Engineer: The surface this nanobody covers is a short helix, its flanking loops and a neighbouring strand on a bacterial SCP2 domain-containing protein.

Target sequence: MVKRTIHGGPPAAHAIEHLADTVHADPALLHRGRFVDLEWLWEIGETPYHVRIQNGFIAELVRGPVLMRSWVFAIRGPVESWERFWAPVPKPGWHDLFAMTRTGRATVEGELQPLMANLRYFKDVLAAPRAMEDH

Starting nanobody: QVQLQESGGGLVQAGGSLRLSCAASGRTLSDYDMGWYRQAPGKERELVATIRDNGKAYYADSVRGRFTIARDNAKNTVYLQMNSLNPEDTAVYYCNAIDDYSEDDDPPTYWGQGTQVTVSS

Predicted starting complex, target first:
């Protein structure tokens, strides 16, 4: 059983622990990512996570920092930003990745073309914890 | 539009084997990404295995090495061979298909009705 935080979303540790299972349970999402083959960094608070994608599947998810491990792009933000973003119906300003970046609630860096070319896939992966049930 | 029908489920003792079949009608499966998903009572649906239209397969960690997905385009059928079954494999198993050549960015996902697999200890 997981309780949603006061910001509406699940705790970050729970979100990360169940991310692959949640993404893989959605065949439409896997299909949208069928051409994605890269590693990216998701930093939640002070914890970086390396996420390796192979044909839309999360092939590996590694809690960093990991010395000498590269990534194509990084998406970073404090824990509160992600907990608000993961609310079932997030409030304006926390509802979309670029709403958060415009107001300094998250940042994106690195090679942005692969992110932008697959934006719907990555936004759906970022939002996958919204579906995690509070039991 | 494709219609999917699963078969081959049933009751089996732990350590046993079953082969599930997913037969398609309406369209040929050669252009589809196919998958097997399962849902146990009180649990969320989870991926078991998928096979892309080019034949590349992916397996959930919990079944890797025990289950094999294969397609037979001549019979318009996808199979799931399940070996070394244990009680935690008990679930309704669903076949799905997504048209890999659809013009729609969100092509529809087609699902079968499911087949029950029960593994007794």
């Amino acid at each position: 059983m997981v309780k949603r935080t006061i910001h509406g979303g699940p705790p970050a540790a729970h979100a990360i622990e169940h991310l692959a299972d949640t993404v893989h349970a959605d065949p439409a999402l896997l299909h949208r990512g069928r051409f994605v083959d890269l590693e990216w960094l998701w930093e939640i608070g002070e914890t970086p996570y390396h996420v390796r994608i192979q044909n839309g599947f999360i092939a590996e998810l590694v809690r960093g920092p990991v010395l000498m491990r590269s990534w194509v792009f990084a998406i970073r933000g404090p824990v509160e930003s992600w907990e608000r973003f993961w609310a079932p119906v997030p409030k304006p300003g926390w509802h979309d990745l670029f709403a958060m970046t415009r107001t300094g609630r998250a940042t994106v860096e690195g090679e942005l073309q692969p992110l932008m070319a697959n934006l719907r896939y990555f936004k759906d992966v970022l939002a996958a914890p919204r579906a995690m049930e509070d039991h | 539009q494709v219609q999917l029908q699963e078969s081959g489920g049933g009751l089996v003792q732990a350590g046993g084997s079953l082969r599930l079949s997913c037969a398609a009608s309406g369209r040929t499966l050669s252009d589809y990404d196919m998958g097997w998903y399962r849902q146990a009572p009180g649990k969320e649906r989870e991926l078991v295995a998928t096979i892309r239209d080019n034949g590349k397969a992916y397996y959930a960690d919990s079944v890797r090495g025990r289950f094999t997905i294969a397609r037979d385009n001549a019979k318009n059928t996808v199979y799931l061979q399940m070996n070394s079954l244990n009680p935690e494999d008990t679930a309704v198993y669903y076949c799905n298909a997504i048209d890999d050549y659809s013009e729609d960015d969100d092509p529809p996902t087609y699902w079968g009705q499911g087949t029950q697999v029960t593994v007794s200890s």

Analyst: Every structure and binding effect here is predicted, not measured. Numbering is sequential along each chain, not by an antibody scheme. Each step edits the working design, the best nanobody so far.

Engineer: First comes p.Asp33Pro/p.Tyr58Leu/p.Asp105Arg. Tyr58 in CDR2 rests on target Phe57, while Asp33 in CDR1 grazes target His31 and Arg34, and Asp105 in CDR3 grazes target Arg32 and Arg120. Is binding unchanged?

Analyst: No, predicted binding goes down. Pro33 meets target His31 and Leu58 keeps Phe57, but Arg105 finds no lasting partner. Losing an aromatic ring or placing positive charge near arginines may be responsible.

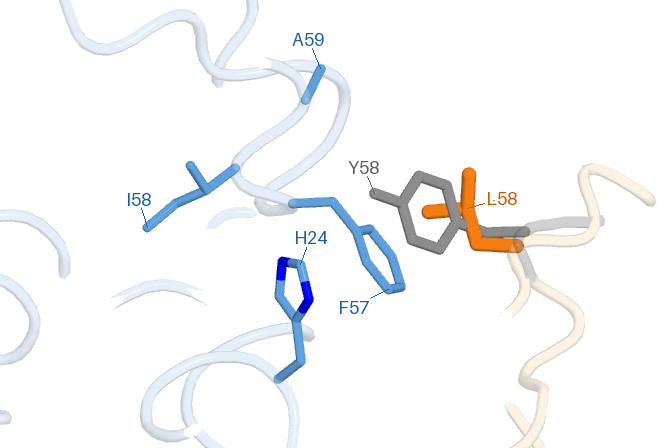
The p.Tyr58Leu edit, old side chain gray and new orange, with target His24, Phe57, Ile58 and Ala59 in blue. In every panel, a dashed line is a polar contact in that particular model; the text counts only contacts that most of the models share.

Engineer: Thr50 in CDR2 also touches target Phe57. Rate p.Asp33Glu/p.Thr50Ile as positive, negative or null for affinity.

Analyst: Strongly negative, by prediction. No reliable bound arrangement emerges, so contacts cannot explain it.

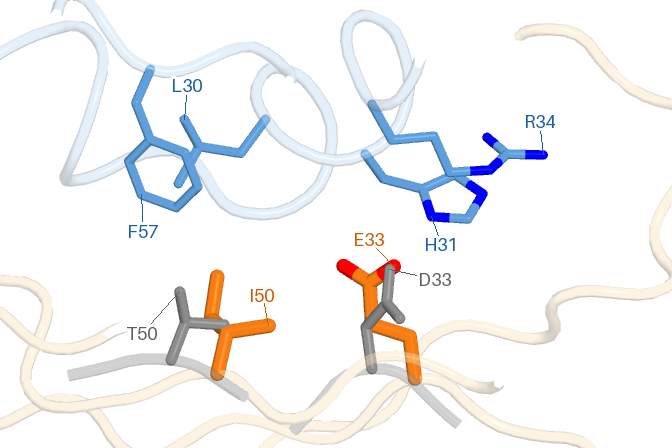
The p.Asp33Glu/p.Thr50Ile edits with target Leu30, His31, Arg34 and Phe57.

Engineer: Lys56 in CDR2 hydrogen-bonds to target Asn55, and Asp106 in CDR3 forms salt bridges with target Arg32 and Arg120. Would p.Lys56Leu/p.Asp106Tyr tighten or loosen the grip?

Analyst: Neither, the prediction suggests, so the working design stays. Leu56 only brushes Asn55, while Tyr106 lies against both arginines and hydrogen-bonds to Arg120, perhaps offsetting the lost charge pairing.

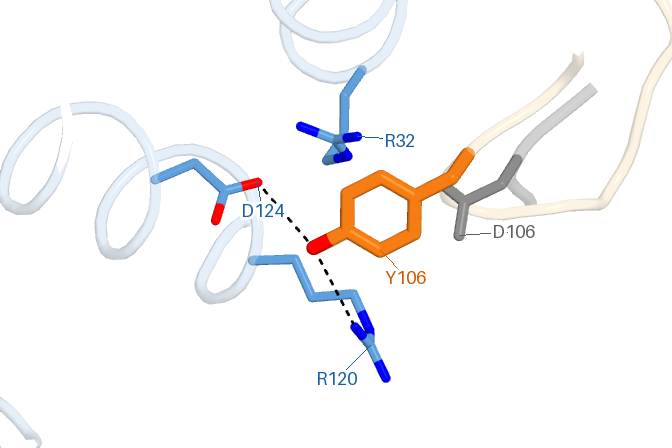
The p.Asp106Tyr edit with target Arg32, Arg120 and Asp124.

Engineer: In CDR3, Ile98 touches target Pro27 and His31, and Asp100 touches His31 and pairs with target Arg34. What does p.Ile98Leu/p.Asp100Pro do to the strength of the complex?

Analyst: It is predicted to weaken it greatly, leaving no trustworthy structure to inspect. Proline removes the charge and might distort the loop, but that is conjecture.

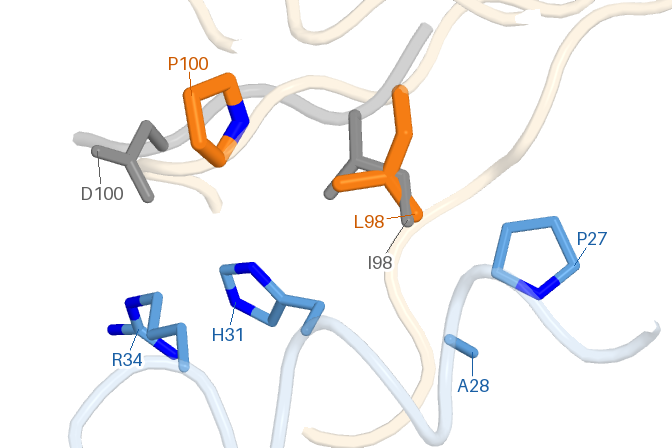
The p.Ile98Leu/p.Asp100Pro edits with target Pro27, Ala28, His31 and Arg34.

Engineer: Arg52 in CDR2 lies against target Arg34 and bonds to the target's Asn55 backbone. Pro108 in CDR3 has no stable contact. Does p.Arg52Tyr/p.Ile98Val/p.Pro108Leu weaken or strengthen the grip?

Analyst: It greatly strengthens the predicted grip, and all three edits enter the working design. Tyr52 hydrogen-bonds to the target backbone at Leu30 and Asn55 and nestles against Arg34, Asn55 and Phe57. Val98 keeps Pro27 and His31, and Leu108 stays clear. Binder Asp100 gains a bond to His31, and binder Pro107 reaches target Ala28. Tyrosine plausibly fills the site while relieving repulsion between arginines, though its contribution is not isolated.

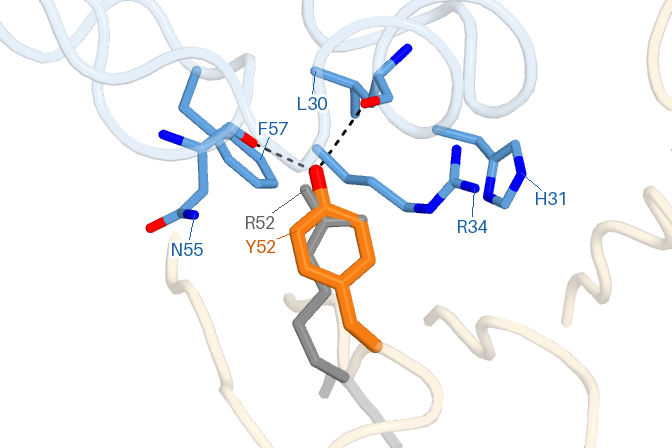
The p.Arg52Tyr edit with target Leu30, His31, Arg34, Asn55 and Phe57.

Engineer: Tyr58 now bonds to target Asn55 besides touching Phe57, Asn96 in CDR3 meets target Pro27, and Asp106 holds its salt bridges. Does p.Tyr58Gln/p.Asn96Ile/p.Asp106Tyr leave binding unchanged?

Analyst: No, computed binding falls sharply. Gln58 keeps only Phe57, Ile96 still meets Pro27, and Tyr106 merely skims Arg32. Binder Tyr52 also loses its bond to target Leu30, so several polar losses may add up.

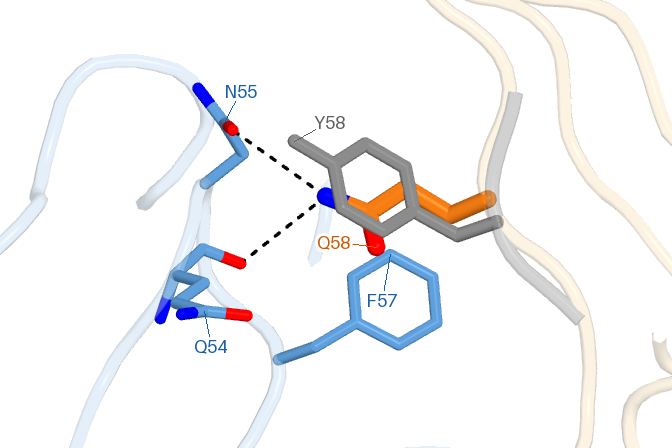
The p.Tyr58Gln edit with target Gln54, Asn55 and Phe57.

Engineer: With Tyr52 bonded to the target backbone and Val98 on target Pro27 and His31, how does p.Tyr52Arg/p.Val98Leu rate for affinity?

Analyst: Very negative, as modelled. Arg52 lacks tyrosine's contacts with target Leu30 and Phe57, a likely cost even though Leu98 adds target Ala28. In the framework, Arg45 bonds to the target's Ala25 backbone, but Glu44 nears the like-charged target Glu133.

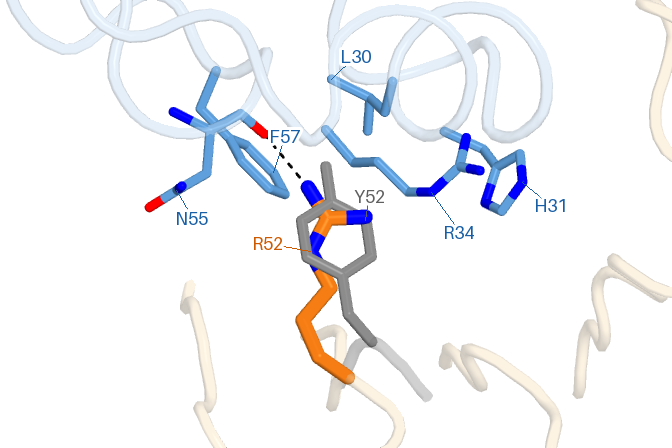
The p.Tyr52Arg edit with target Leu30, His31, Arg34, Asn55 and Phe57.

Engineer: Pro107 in CDR3 sits on target Ala28 and His31, while binder Ala57 and Glu103 have no regular partners. Would p.Ala57Thr/p.Glu103Tyr/p.Pro107Val tighten or loosen the hold?

Analyst: Loosen it considerably, in the prediction. Val107 keeps Ala28 but loses His31, and Thr57 and Tyr103 remain unengaged. Proline's rigid ring may shape the loop against the helix.

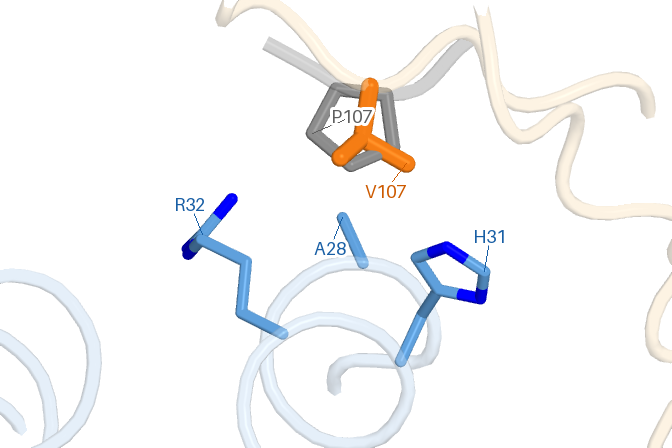
The p.Pro107Val edit with target Ala28, His31 and Arg32.

Engineer: What does p.Asn96Gly/p.Asp106Pro do to the complex, given that Asn96 touches target Pro27 and Asp106 pairs with target Arg32 and Arg120?

Analyst: The computed complex is much weaker. Gly96 leaves Pro27, and Pro106 hardly reaches Arg32. Binder Thr109 settles on Pro27, but framework Tyr37 loses its bond to the target's His24 backbone. Lost charge pairing and altered loop shape could both matter.

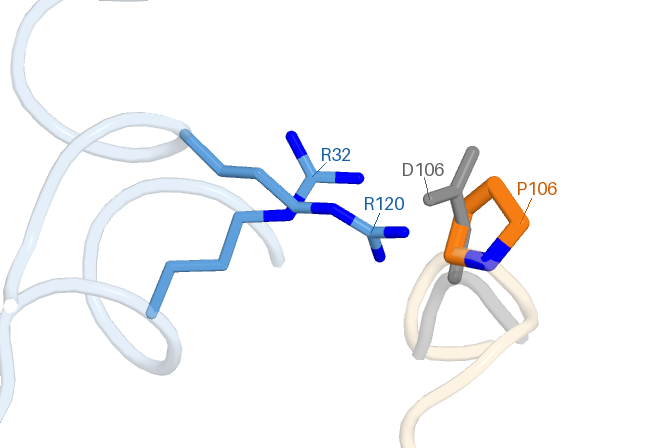
The p.Asp106Pro edit with target Arg32 and Arg120.

Engineer: Lys56 touches and bonds to target Asn55, and Thr109 in CDR3 just brushes target Pro27 and Ala28. Does p.Lys56Ile/p.Thr109Val weaken or strengthen the grip?

Analyst: It strengthens the modelled grip, and both edits carry forward. Ile56 rests on Asn55 without the hydrogen bond, and Val109 sits against Pro27 and Ala28. Swapping a hydroxyl for a methyl probably suits that nonpolar patch.

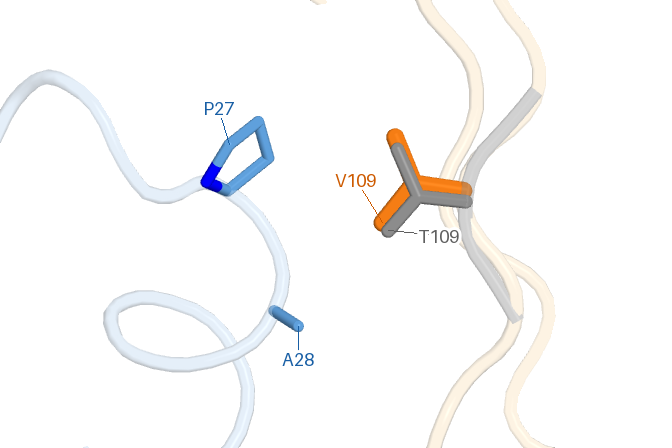
The p.Thr109Val edit with target Pro27 and Ala28.

Engineer: Neither Ala57 in CDR2 nor Asp99 in CDR3 consistently touches the target. Does p.Ala57Ile/p.Asp99Gly leave binding unchanged?

Analyst: No, predicted binding goes up, and the working design takes both. Ile57 stays unengaged and Gly99 only skims target His31, so the effect looks indirect. Binder Tyr101 now touches and bonds to His31 in place of binder Asp33 and Asp100, while Pro107 adds target Arg32. Glycine's flexibility may let the loop resettle.

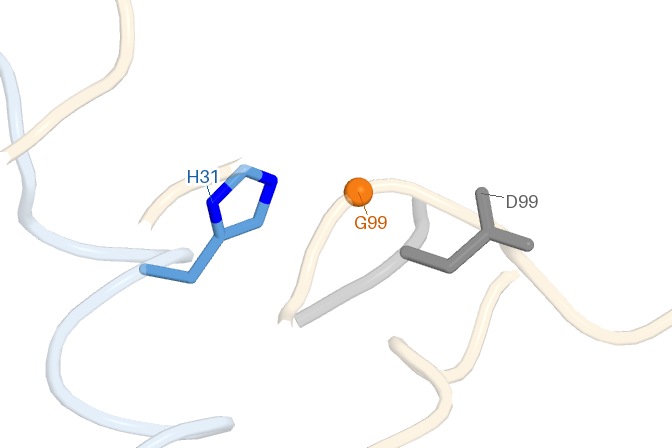
The p.Asp99Gly edit with target His31.

Engineer: Tyr52 bonds to the target backbone, and Val98 and Pro107 cover the helix around target His31. Rate p.Tyr52Gln/p.Val98Tyr/p.Pro107Gln for affinity.

Analyst: Heavily negative, as computed. Gln52 keeps only the bond to target Asn55, Tyr98 trades target Pro27 for Ala28, and Gln107 disengages. Binder Tyr101 leaves His31, and binder Asp105 loses a backbone bond to target Arg32. Lost packing and crowding at 98 are both plausible.

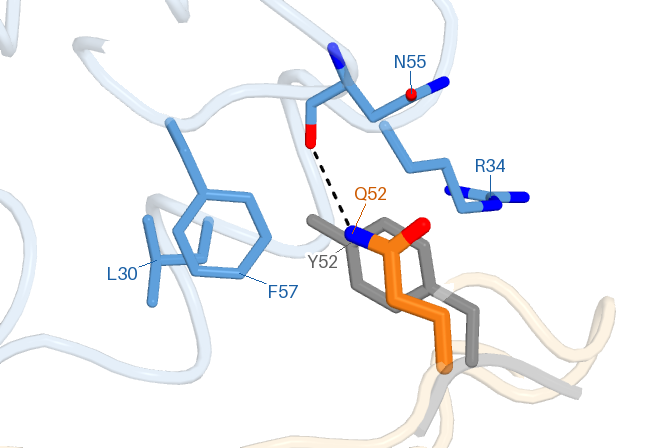
The p.Tyr52Gln edit with target Leu30, Arg34, Asn55 and Phe57.

Engineer: Tyr52 hydrogen-bonds to target Leu30 and Asn55, and Tyr101 to target His31. Would p.Tyr52Phe/p.Tyr101Phe tighten or loosen the grip?

Analyst: The expected grip loosens. Both rings keep their packing but lose their hydrogen bonds. This step removes only hydroxyls, so at least one of them appears useful.

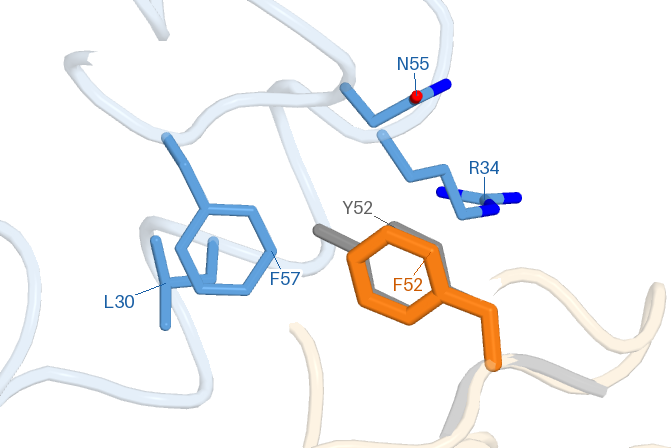
The p.Tyr52Phe edit with target Leu30, Arg34, Asn55 and Phe57.

Engineer: Asn54 in CDR2 grazes target Phe35, Tyr58 lies on target His24 and Phe57, and Asp105's backbone bonds to target Arg32. What does p.Asn54Leu/p.Tyr58Lys/p.Asp105Lys do to the complex?

Analyst: It weakens it, by prediction. Leu54 engages Phe35, but Lys58 trades His24 for target Asn55, and Lys105 only skims target Arg120. Binder Thr50 and Tyr101 also lose packing. Added positive charge may suit this arginine-rich surface poorly.

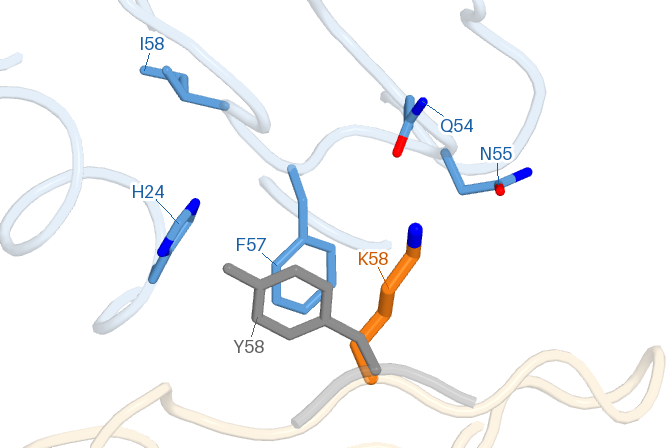
The p.Tyr58Lys edit with target His24, Gln54, Asn55, Phe57 and Ile58.

Engineer: Val98 touches target Pro27 and His31, and Val109 target Pro27 and Ala28. Does p.Val98Thr/p.Val109Phe weaken or strengthen the hold?

Analyst: It weakens the predicted hold severely. Thr98 keeps its partners, but Phe109 loses Pro27. Binder Tyr37 and Tyr101 lose their hydrogen bonds, although Asp100 picks up target His31 and Arg34. The patch may disfavor polarity at 98, bulk at 109, or both.

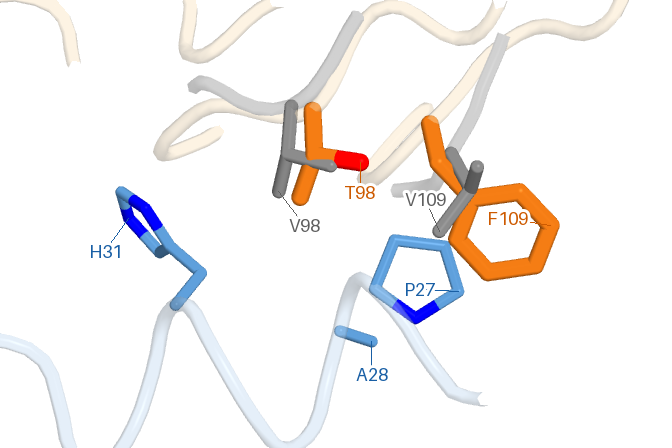
The p.Val98Thr/p.Val109Phe edits with target Pro27, Ala28 and His31.

Engineer: Tyr58 and Val98 sit as before, and Pro107 spans target Ala28, His31 and Arg32. Is binding unchanged by p.Tyr58Phe/p.Val98Ile/p.Pro107Leu?

Analyst: No, modelled binding goes down. Phe58 and Ile98 retain their contacts, but Leu107 misses Arg32. Binder Asp106 loses its Arg32 salt bridge and Tyr101 leaves His31, again suggesting that proline organizes the loop.

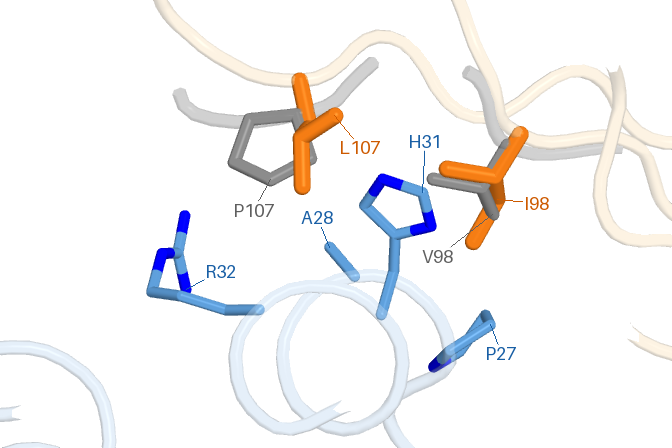
The p.Val98Ile/p.Pro107Leu edits with target Pro27, Ala28, His31 and Arg32.

Engineer: Asp106 pairs with target Arg32 and Arg120, and Val109 covers target Pro27 and Ala28. Is p.Asp106Tyr/p.Val109Tyr positive, negative or null for affinity?

Analyst: Strongly negative, in the prediction. Tyr106 scarcely meets Arg32, Tyr109 keeps only Ala28, and binder Asp105 loses its backbone bond. Tyr106 appears in the earlier neutral step, where it engages both arginines, so its effect may depend on its neighbours.

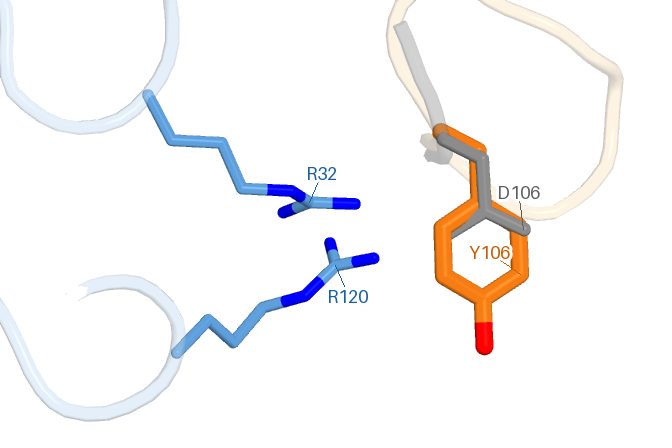
The p.Asp106Tyr edit with target Arg32 and Arg120.

Engineer: Tyr52 bonds to the target backbone amid Arg34, Asn55 and Phe57, and Gly99 skims target His31. Would p.Tyr52Leu/p.Gly99Thr tighten or loosen the grip?

Analyst: Loosen it, as computed. Leu52 touches only Asn55, and Thr99 still skims His31. Binder Tyr101 leaves His31 and Pro107 leaves target Arg32, though Asp100 and Asp105 gain contacts with target Arg34 and Arg120, respectively. Leucine probably lacks the reach, and threonine may undo the loop's rearrangement.

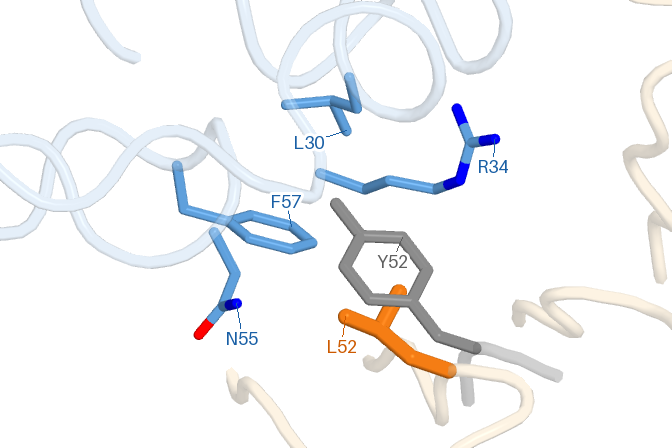
The p.Tyr52Leu edit with target Leu30, Arg34, Asn55 and Phe57.

Engineer: Which design is best overall?

Analyst: The one carrying p.Arg52Tyr/p.Lys56Ile/p.Ala57Ile/p.Ile98Val/p.Asp99Gly/p.Pro108Leu/p.Thr109Val. It is predicted to bind far better than the start, with a confidently modelled interface.

Its sequence: QVQLQESGGGLVQAGGSLRLSCAASGRTLSDYDMGWYRQAPGKERELVATIYDNGIIYYADSVRGRFTIARDNAKNTVYLQMNSLNPEDTAVYYCNAVGDYSEDDDPLVYWGQGTQVTVSS

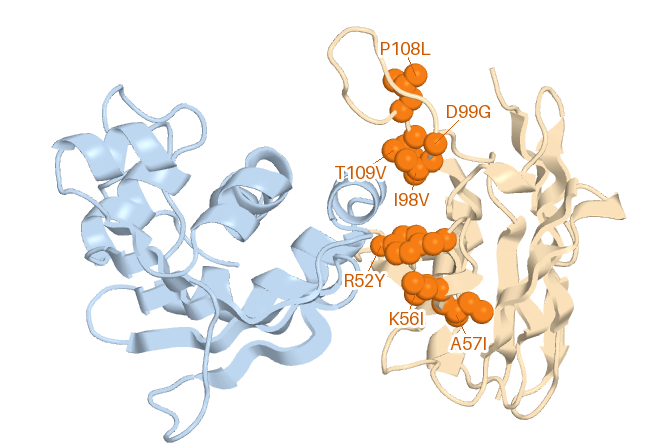
The whole final complex, target pale blue and binder pale orange, with side chains that differ from the start as orange spheres.

Engineer: What does this target want from a binder?

Analyst: In CDR2, the predictions favor Tyr52, whose ring packs while its hydroxyl can reach the target backbone. Beside it, they favor Thr50 and aromatic Tyr58 on target Phe57, and Ile56 on target Asn55. Around target Pro27, they favor compact, nonpolar Val98 and Val109, supported by Asn96 and framework Tyr37 and Trp111. Elsewhere in CDR3, they favor flexible Gly99, Tyr101 bonded to target His31, rigid Pro107 on the helix, and acidic Asp106 facing target Arg32 and Arg120.

They argue against replacing Tyr52 or Pro107, against aromatic bulk at 109 or positive charge at 105, and against leucine, tyrosine or threonine at 98. Every step combines edits, so each single-position preference remains an inference.